# Tuning a nanobody against an ArnR1-like winged helix domain

A phenylalanine juts from a helix of the target, its ring surrounded by charged neighbors. It marks the site explored here, on an ArnR1-like winged helix-turn-helix domain-containing protein from Euryarchaeota (the sequence may be just one domain of it). The binder is a nanobody, numbered sequentially along its chain rather than by an antibody scheme. Every structure and binding outcome below comes from calculation, not experiment.

Target sequence: MLNEIEIAVLISICHKTKMSKKVHIPKQYFLNRFKGRKRVYAEKALLSLIKKGYVIKHPTRGEMTYQLTDFGRKECMKFAGS

Starting nanobody: QVQLQESGGGLVQAGGSLRLSCTASGRTSSIIDMGWFRQAPGKEREFVATVRWSSGSTDYADSVKGRFTISRDNAKNTVYLQMNSLKPEDTAVYYCAALASIDDDTGIGDEYWGQGTQVTVSS

A model of the two together, with the target as the first chain:
Amino acid sequence: MLNEIEIAVLISICHKTKMSKKVHIPKQYFLNRFKGRKRVYAEKALLSLIKKGYVIKHPTRGEMTYQLTDFGRKECMKFAGS
Amino acid sequence: QVQLQESGGGLVQAGGSLRLSCTASGRTSSIIDMGWFRQAPGKEREFVATVRWSSGSTDYADSVKGRFTISRDNAKNTVYLQMNSLKPEDTAVYYCAALASIDDDTGIGDEYWGQGTQVTVSS
Repeated sequence: MLNEIEIAVLISICHKTKMSKKVHIPKQYFLNRFKGRKRVYAEKALLSLIKKGYVIKHPTRGEMTYQLTDFGRKECMKFAGS
Repeated sequence: QVQLQESGGGLVQAGGSLRLSCTASGRTSSIIDMGWFRQAPGKEREFVATVRWSSGSTDYADSVKGRFTISRDNAKNTVYLQMNSLKPEDTAVYYCAALASIDDDTGIGDEYWGQGTQVTVSS
């Protein structure tokens, strides 16, 4: 279902948004921890999370931001709460 | 795409039980996860329980583990939430929800929601 990189990116979003659906953040806030080739895979993982319905894009006037869906937040709880 | 019809809410005394139902129609083969979320006044909507359609595996919020059971009737495309040992803190609007793909070829997913059913647990 979700691969290791997708889970790692989702967990980073969970942490930076404090698992709130109302918070939307720019990409660098949750991807800056991924360096080099890991960043390339993390960017692809972000697109996959959006495609699968766990993350939604939230455009702003200055930049693209990202926020959790309800099912994205549910996935956060599976990994953060165990 | 997917339509959700829920039923079974109501008023019950603490310690009591209720059973919620939700029937999916439309592109039901596209469902990935289906289950229940709830929203109490003044709080964010929160996860309660889901079933993974492909495997039948279940997930529960910590606050309901051991008291609530989600089950699926494959023949009817229906999920049930059996709620036992109800507490006043369980009072909320309960929403049936599904994560489902929009298009089999792309794998693009989206969230689908029922209308919500009120569950009130009195002391």

That phenylalanine is the target's Phe71, and it shares its helix with Asp70, Arg73, Lys74, Glu75 and Lys78. Nearby, Lys51 and Lys52 end another helix and lead into a loop carrying Gly53 and Tyr54. The nanobody meets this surface with its three CDR loops and part of its framework. Each round mutates the current lead, the best design so far, and is compared with it.

Round 1. What does Asp59→Leu + Gly107→Ser + Glu111→Asp do to the starting design? Prediction: the calculation strongly disfavors it, and no reliable pose emerges. In the lead, CDR2's Asp59 rests against the target's Lys78, and CDR3's Gly107 grazes Lys51 and Lys52. Glu111, also in CDR3, hydrogen-bonds to the target backbone at Asp70 and Phe71. Aspartate may be too short to reach those bonds, and leucine removes a negative charge beside a lysine, but the blame cannot be assigned to any one mutation.

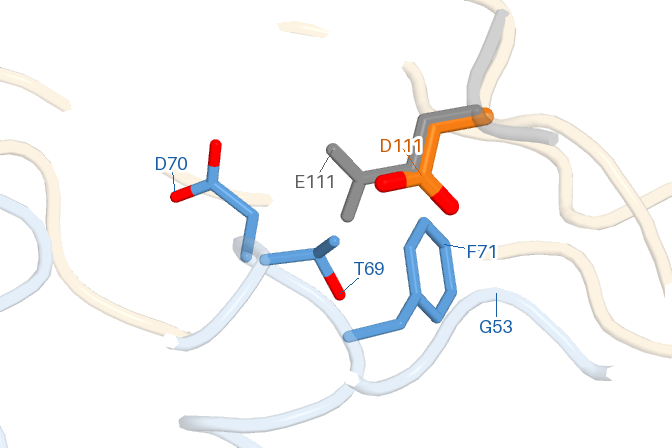
Glu111→Asp laid onto the lead's pose near Thr69, Asp70 and Phe71, with the old side chain gray, the new one orange and target residues blue. Throughout, dashed lines are the polar contacts of just the one model drawn; some don't hold up in repeat predictions, and the text doesn't count them.

Round 2. How does Ile108→Trp in CDR3 fare? Prediction: binding is about unchanged, so the lead stays. Isoleucine only brushes the target's Lys51, whereas tryptophan lies against both Ile50 and Lys51. A broad ring suits the hydrocarbon parts of those side chains, but covering them apparently earns little.

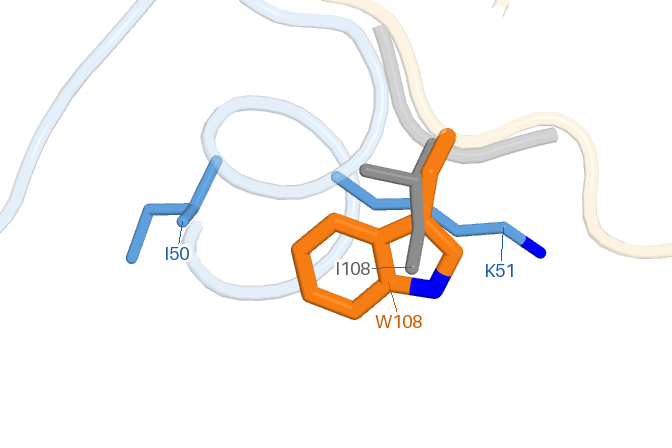
Ile108→Trp beside the target's Ile50 and Lys51.

Round 3. What happens with Glu111→Gly? Prediction: this is a much poorer predicted binder, without a dependable pose. Besides making its backbone hydrogen bonds, the glutamate fits against the target's Thr69, Asp70 and Phe71. Glycine relieves the like-charge encounter with Asp70 but gives up the whole side chain, whose contacts seem to outweigh that repulsion.

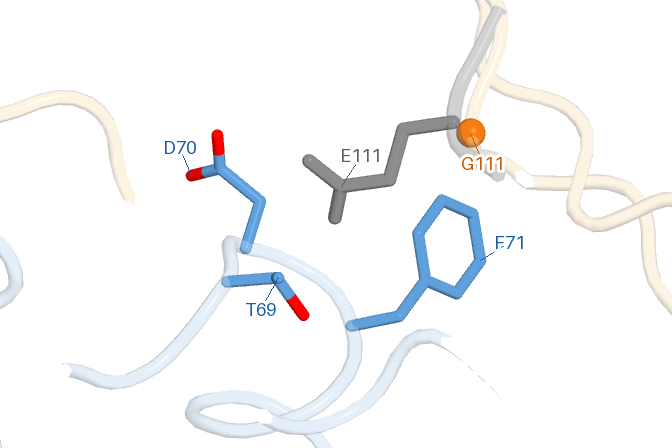
Glu111→Gly placed on the lead's pose, with the target's Thr69, Asp70 and Phe71.

Round 4. Where does Thr50→Ser + Thr106→Val + Gly109→Glu take the design? Prediction: the trio is heavily disfavored, and the model cannot place it with confidence. CDR2's Thr50 lightly touches the target's Phe71 and Lys74, while CDR3's Thr106 and Gly109 both hydrogen-bond to Lys51 through backbone atoms. Valine and glutamate could in principle keep such bonds, so crowding or a reshaped loop is a plausible cause, though the individual effects are unknown.

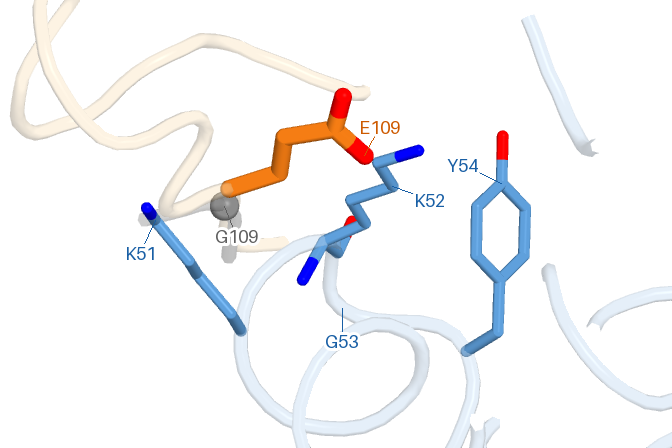
Gly109→Glu overlaid on the lead's pose near the target's Lys51, Lys52, Gly53 and Tyr54.

Round 5. What comes of Leu99→Trp in CDR3? Prediction: a far poorer predicted binder results, with no trustworthy pose. The leucine nestles among the target's Gly53, Tyr54 and Phe71, a nonpolar patch on an otherwise highly charged surface. Tryptophan has suitable chemistry for aromatic neighbors, but its rigid double ring is probably too large for the space.

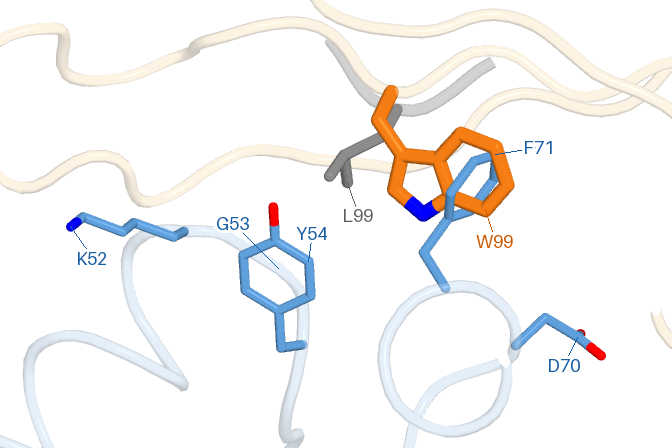
Leu99→Trp set into the lead's pose beside the target's Gly53, Tyr54 and Phe71.

Round 6. What is the effect of Ile32→Tyr in CDR1? Prediction: the calculation is essentially indifferent, and the mutation is not kept. Neither side chain makes lasting contact with the target. Elsewhere, the nanobody's Asp59 gains a salt bridge to Lys74 and sits near Glu75. Its Arg52 loses both a bridge to Glu75 and a like-charge encounter with Lys78, and its Phe47 leaves Met77. These shifts may simply cancel.

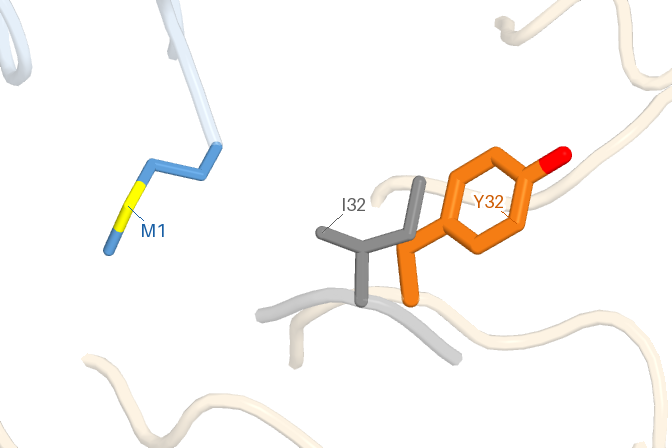
Ile32→Tyr, drawn with the target's Met1.

Round 7. How does Ile108→Val compare? Prediction: it comes out level with the lead, which stands. Although smaller, valine settles against the target's Lys51, which isoleucine only skims. With valine, isoleucine and tryptophan all faring alike, this position appears relaxed about the size of a nonpolar side chain.

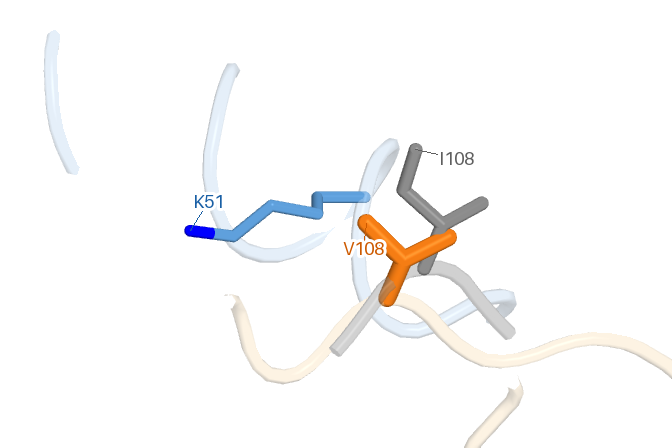
Ile108→Val next to the target's Lys51.

Round 8. What about Glu111→Met? Prediction: the calculation disfavors it sharply and finds no convincing pose. Methionine is roughly as long as glutamate and could offer similar packing, but it lacks the carboxylate. The target's Asp70 and Phe71 lie at the start of a helix, where backbone NH groups typically need partners. Together with round 3, this suggests that accepting those hydrogen bonds matters more than filling the space.

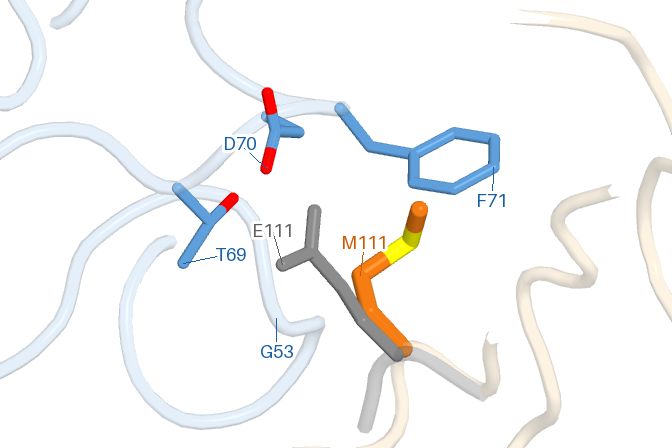
Glu111→Met laid over the lead's pose at the target's Thr69, Asp70 and Phe71.

Round 9. How does the design respond to Asp33→Trp in CDR1? Prediction: it becomes a much poorer predicted binder and has no settled pose. The aspartate touches the target's Phe71 and forms a salt bridge with Lys74, although Glu75 is also close. Tryptophan might be expected to suit Phe71, but it removes the charge pair and adds considerable bulk, either of which could explain the result.

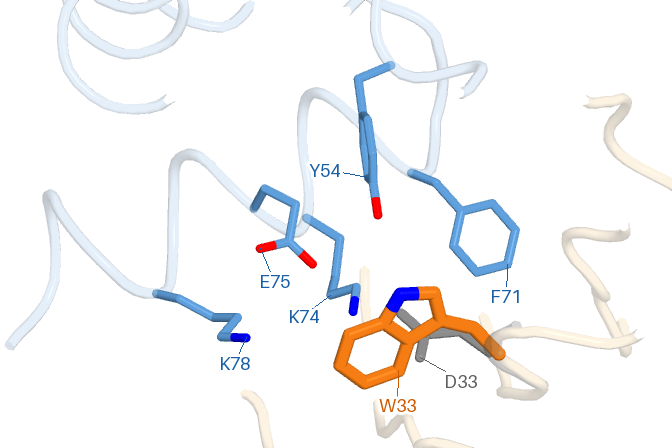
Asp33→Trp superimposed on the lead's pose among the target's Tyr54, Phe71, Lys74 and Glu75.

Round 10. What follows from Ile32→Gln + Asp33→Glu + Arg52→His? Prediction: the combination is favored and becomes the current lead. Gln32 just reaches the target's Lys51 and Lys52. Glu33 keeps the Phe71 contact and Lys74 salt bridge while adding a hydrogen bond to Tyr54. In CDR2, the mostly neutral His52 only grazes Tyr54 and Lys74, giving up arginine's bridge to Glu75 but also its repulsion from Lys74 and Lys78. The nanobody's Asp59 now pairs with Lys74 too. A better charge match to the lysines is a reasonable reading, but no single mutation can take the credit.

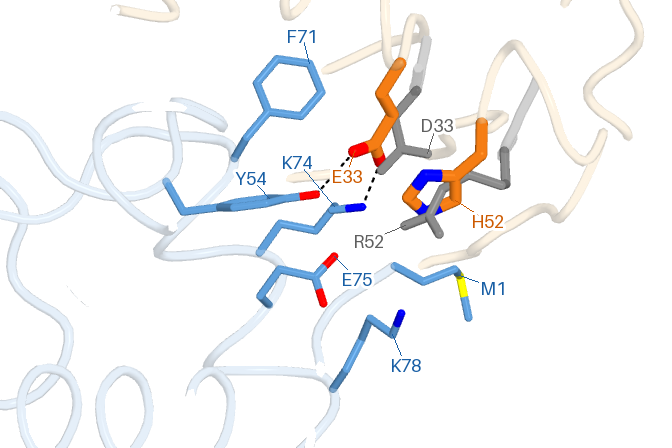
Asp33→Glu and Arg52→His facing the target's Tyr54, Phe71, Lys74, Glu75 and Lys78.

Round 11. What does Ser54→Lys in CDR2 bring? Prediction: there is no appreciable change, and serine stays. Neither residue holds a steady contact with the target. The hydrogen bond from the nanobody's Glu33 to the target's Tyr54 disappears without evident cost, which hints that it contributed little in round 10.

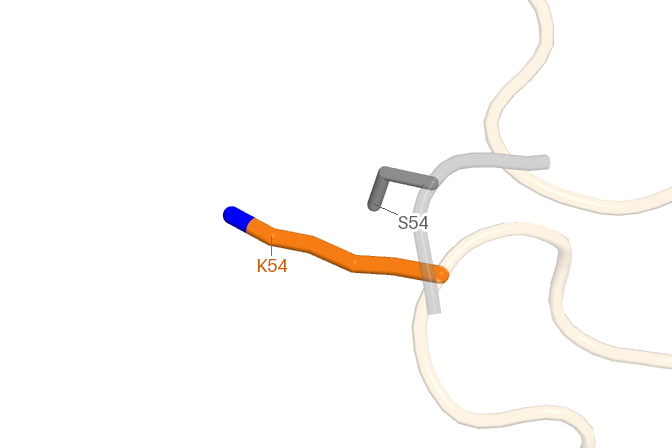
Ser54→Lys, with no target residue near enough to draw.

Round 12. How does Leu99→Ile + Ile108→Asp + Glu111→His turn out? Prediction: these CDR3 mutations make a far poorer predicted binder, whose pose is uncertain. Isoleucine changes the branching against the target's Tyr54 and Phe71, aspartate puts a charge near Lys51, and histidine replaces the carboxylate at the start of the helix. Given rounds 3 and 8, losing Glu111 could be enough, so the other two mutations cannot be judged.

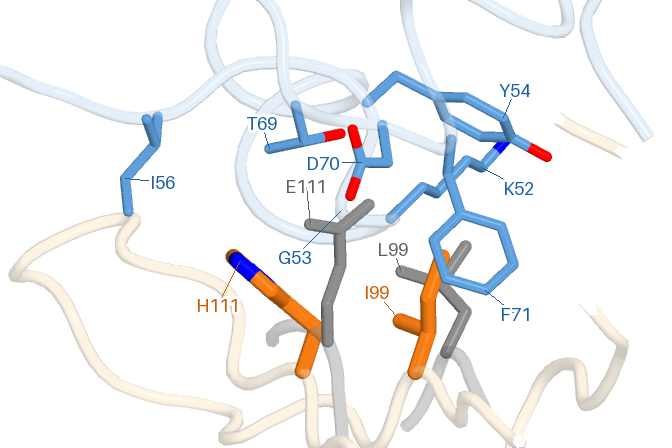
Glu111→His and Leu99→Ile with the target's Gly53, Tyr54, Thr69, Asp70 and Phe71.

Round 13. What is the outcome of Gln32→Leu + Glu33→Val + Gly109→Val? Prediction: it is disfavored by a wide margin. Leu32 loses the faint contact with the target's Lys51 and Lys52. Val33 still touches Phe71 but forfeits the Lys74 salt bridge and the Tyr54 hydrogen bond. Val109 keeps the backbone bond to Lys51 and adds packing against Lys52. Losing the acid at position 33 is the likeliest cause, in line with round 9, although this round does not isolate it.

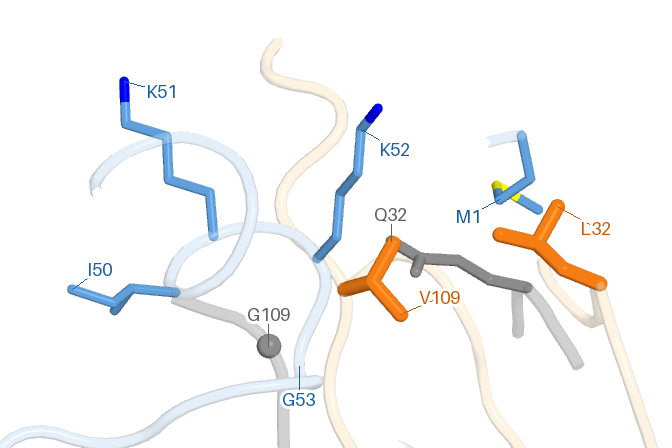
Gly109→Val and Gln32→Leu, shown with the target's Ile50, Lys51, Lys52 and Gly53.

Round 14. Where does Asp59→Ile leave things? Prediction: the variant is a much poorer predicted binder, and no firm pose is found. In the current lead, this aspartate forms salt bridges with the target's Lys74 and Lys78, despite the nearby Glu75. Isoleucine could lean on a lysine's carbon chain, but it has no charge to offer the tip, and that is probably what is missed.

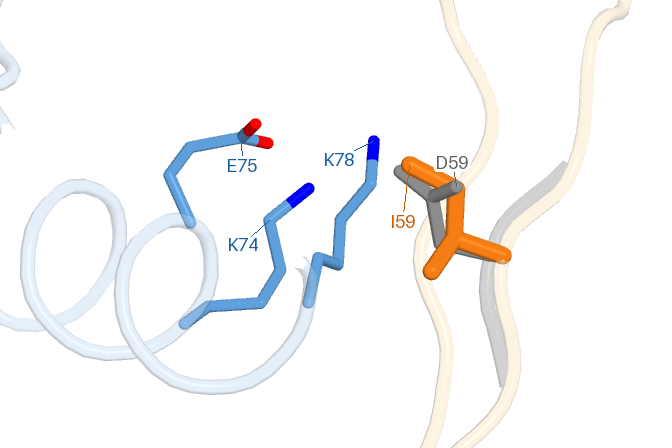
Asp59→Ile placed on the lead's pose beside the target's Lys74, Glu75 and Lys78.

Round 15. What does Asp110→Ser in CDR3 do? Prediction: it gives a better predicted binder and is carried forward as the current lead. Neither aspartate nor serine touches the target consistently, so contacts do not explain the gain. Removing a negative charge next to the nanobody's Glu111 might ease the loop into position, but that is conjecture.

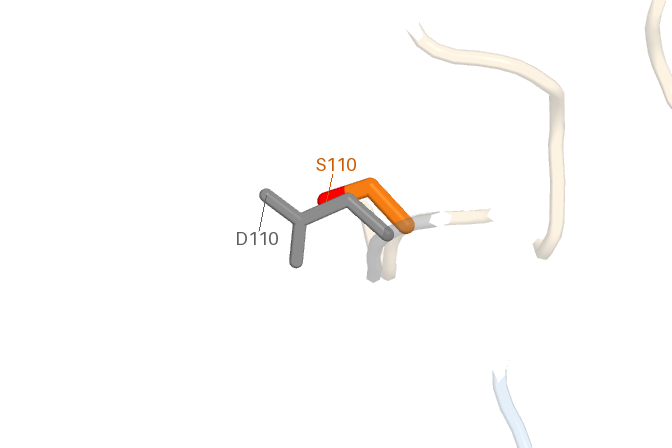
Asp110→Ser, with no target residue within drawing range.

Round 16. How does Asp59→Gly perform? Prediction: the calculation strongly disfavors it and yields no credible pose. Glycine has no side chain to clash with the target, and none to pair with Lys74 or Lys78. Since it fares as badly as isoleucine, the shared loss of the carboxylate is a simpler explanation than crowding.

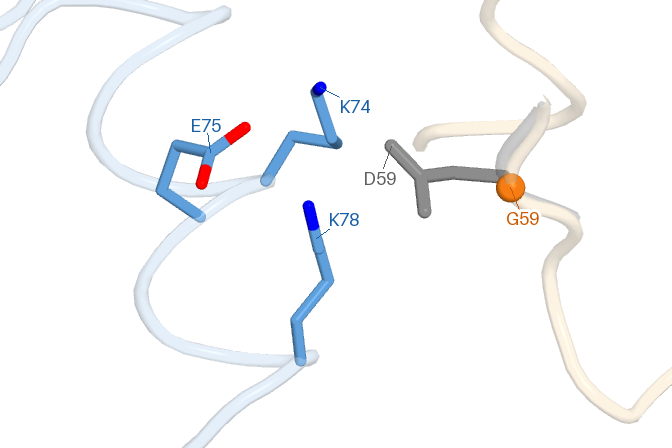
Asp59→Gly overlaid on the lead's pose with the target's Lys74, Glu75 and Lys78.

Round 17. What results from Gly109→Ala? Prediction: the calculation favors it, making this the current lead. Alanine preserves the backbone-to-backbone hydrogen bond with the target's Lys51 and adds a methyl group against Lys52, while the nanobody's Ile108 closes in on Lys51. The methyl probably improves the fit and may steady the loop. Valine made the same contacts at position 109 in round 13, where its companion mutations could have masked any benefit.

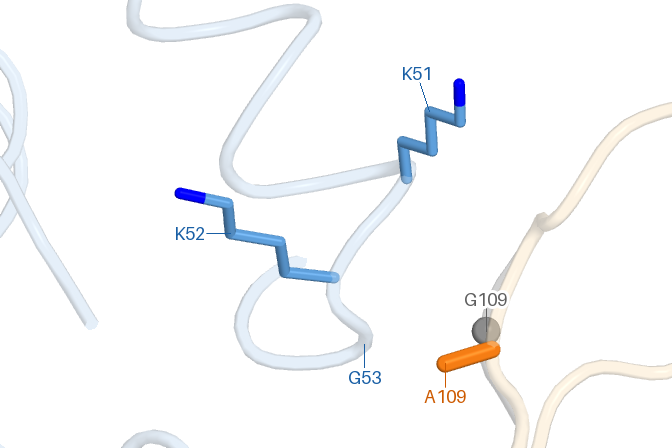
Gly109→Ala against the target's Lys51, Lys52 and Gly53.

The best design overall carries Ile32→Gln + Asp33→Glu + Arg52→His + Gly109→Ala + Asp110→Ser. It is a far better predicted binder than the starting nanobody, though confidence in its modelled interface is only moderate.

Final nanobody: QVQLQESGGGLVQAGGSLRLSCTASGRTSSIQEMGWFRQAPGKEREFVATVHWSSGSTDYADSVKGRFTISRDNAKNTVYLQMNSLKPEDTAVYYCAALASIDDDTGIASEYWGQGTQVTVSS

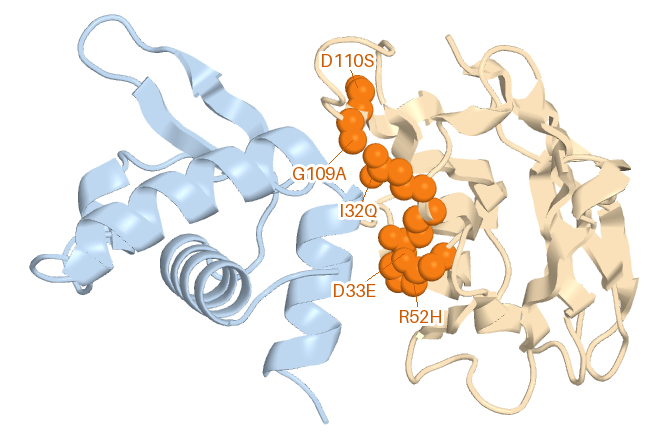
The final complex, with the target pale blue, the nanobody pale orange and side chains that differ from the start as orange spheres.

So what does this target want? The predictions favor a snug nonpolar cover for its Phe71, with acids placed around it. The nanobody's Phe37, Ala97 and Leu99 supply that cover, and leucine at 99 is much preferred to tryptophan. Framework residues complete the modelled interface, with Glu44 pairing with Arg73, Arg45 and Trp113 meeting Asp70, and Phe47 lying on Lys74, though none was mutated here.

The strongest preferences are for carboxylates on the nanobody: Glu111 to engage the target backbone at Asp70 and Phe71, Asp59 to pair with Lys74 and Lys78, and an acid at 33 to reach Lys74. Each sits near a target acid, yet every variant that removed one was a much poorer predicted binder, so avoid trading them for uncharged side chains. Beside the target's Lys51 and Lys52, the calculation favors alanine over glycine at nanobody position 109, with the backbone hydrogen bond intact, and accepts nonpolar residues of varied size at 108. It also prefers serine to aspartate at 110, while Gln32 and His52 are supported only as part of a combination with Glu33.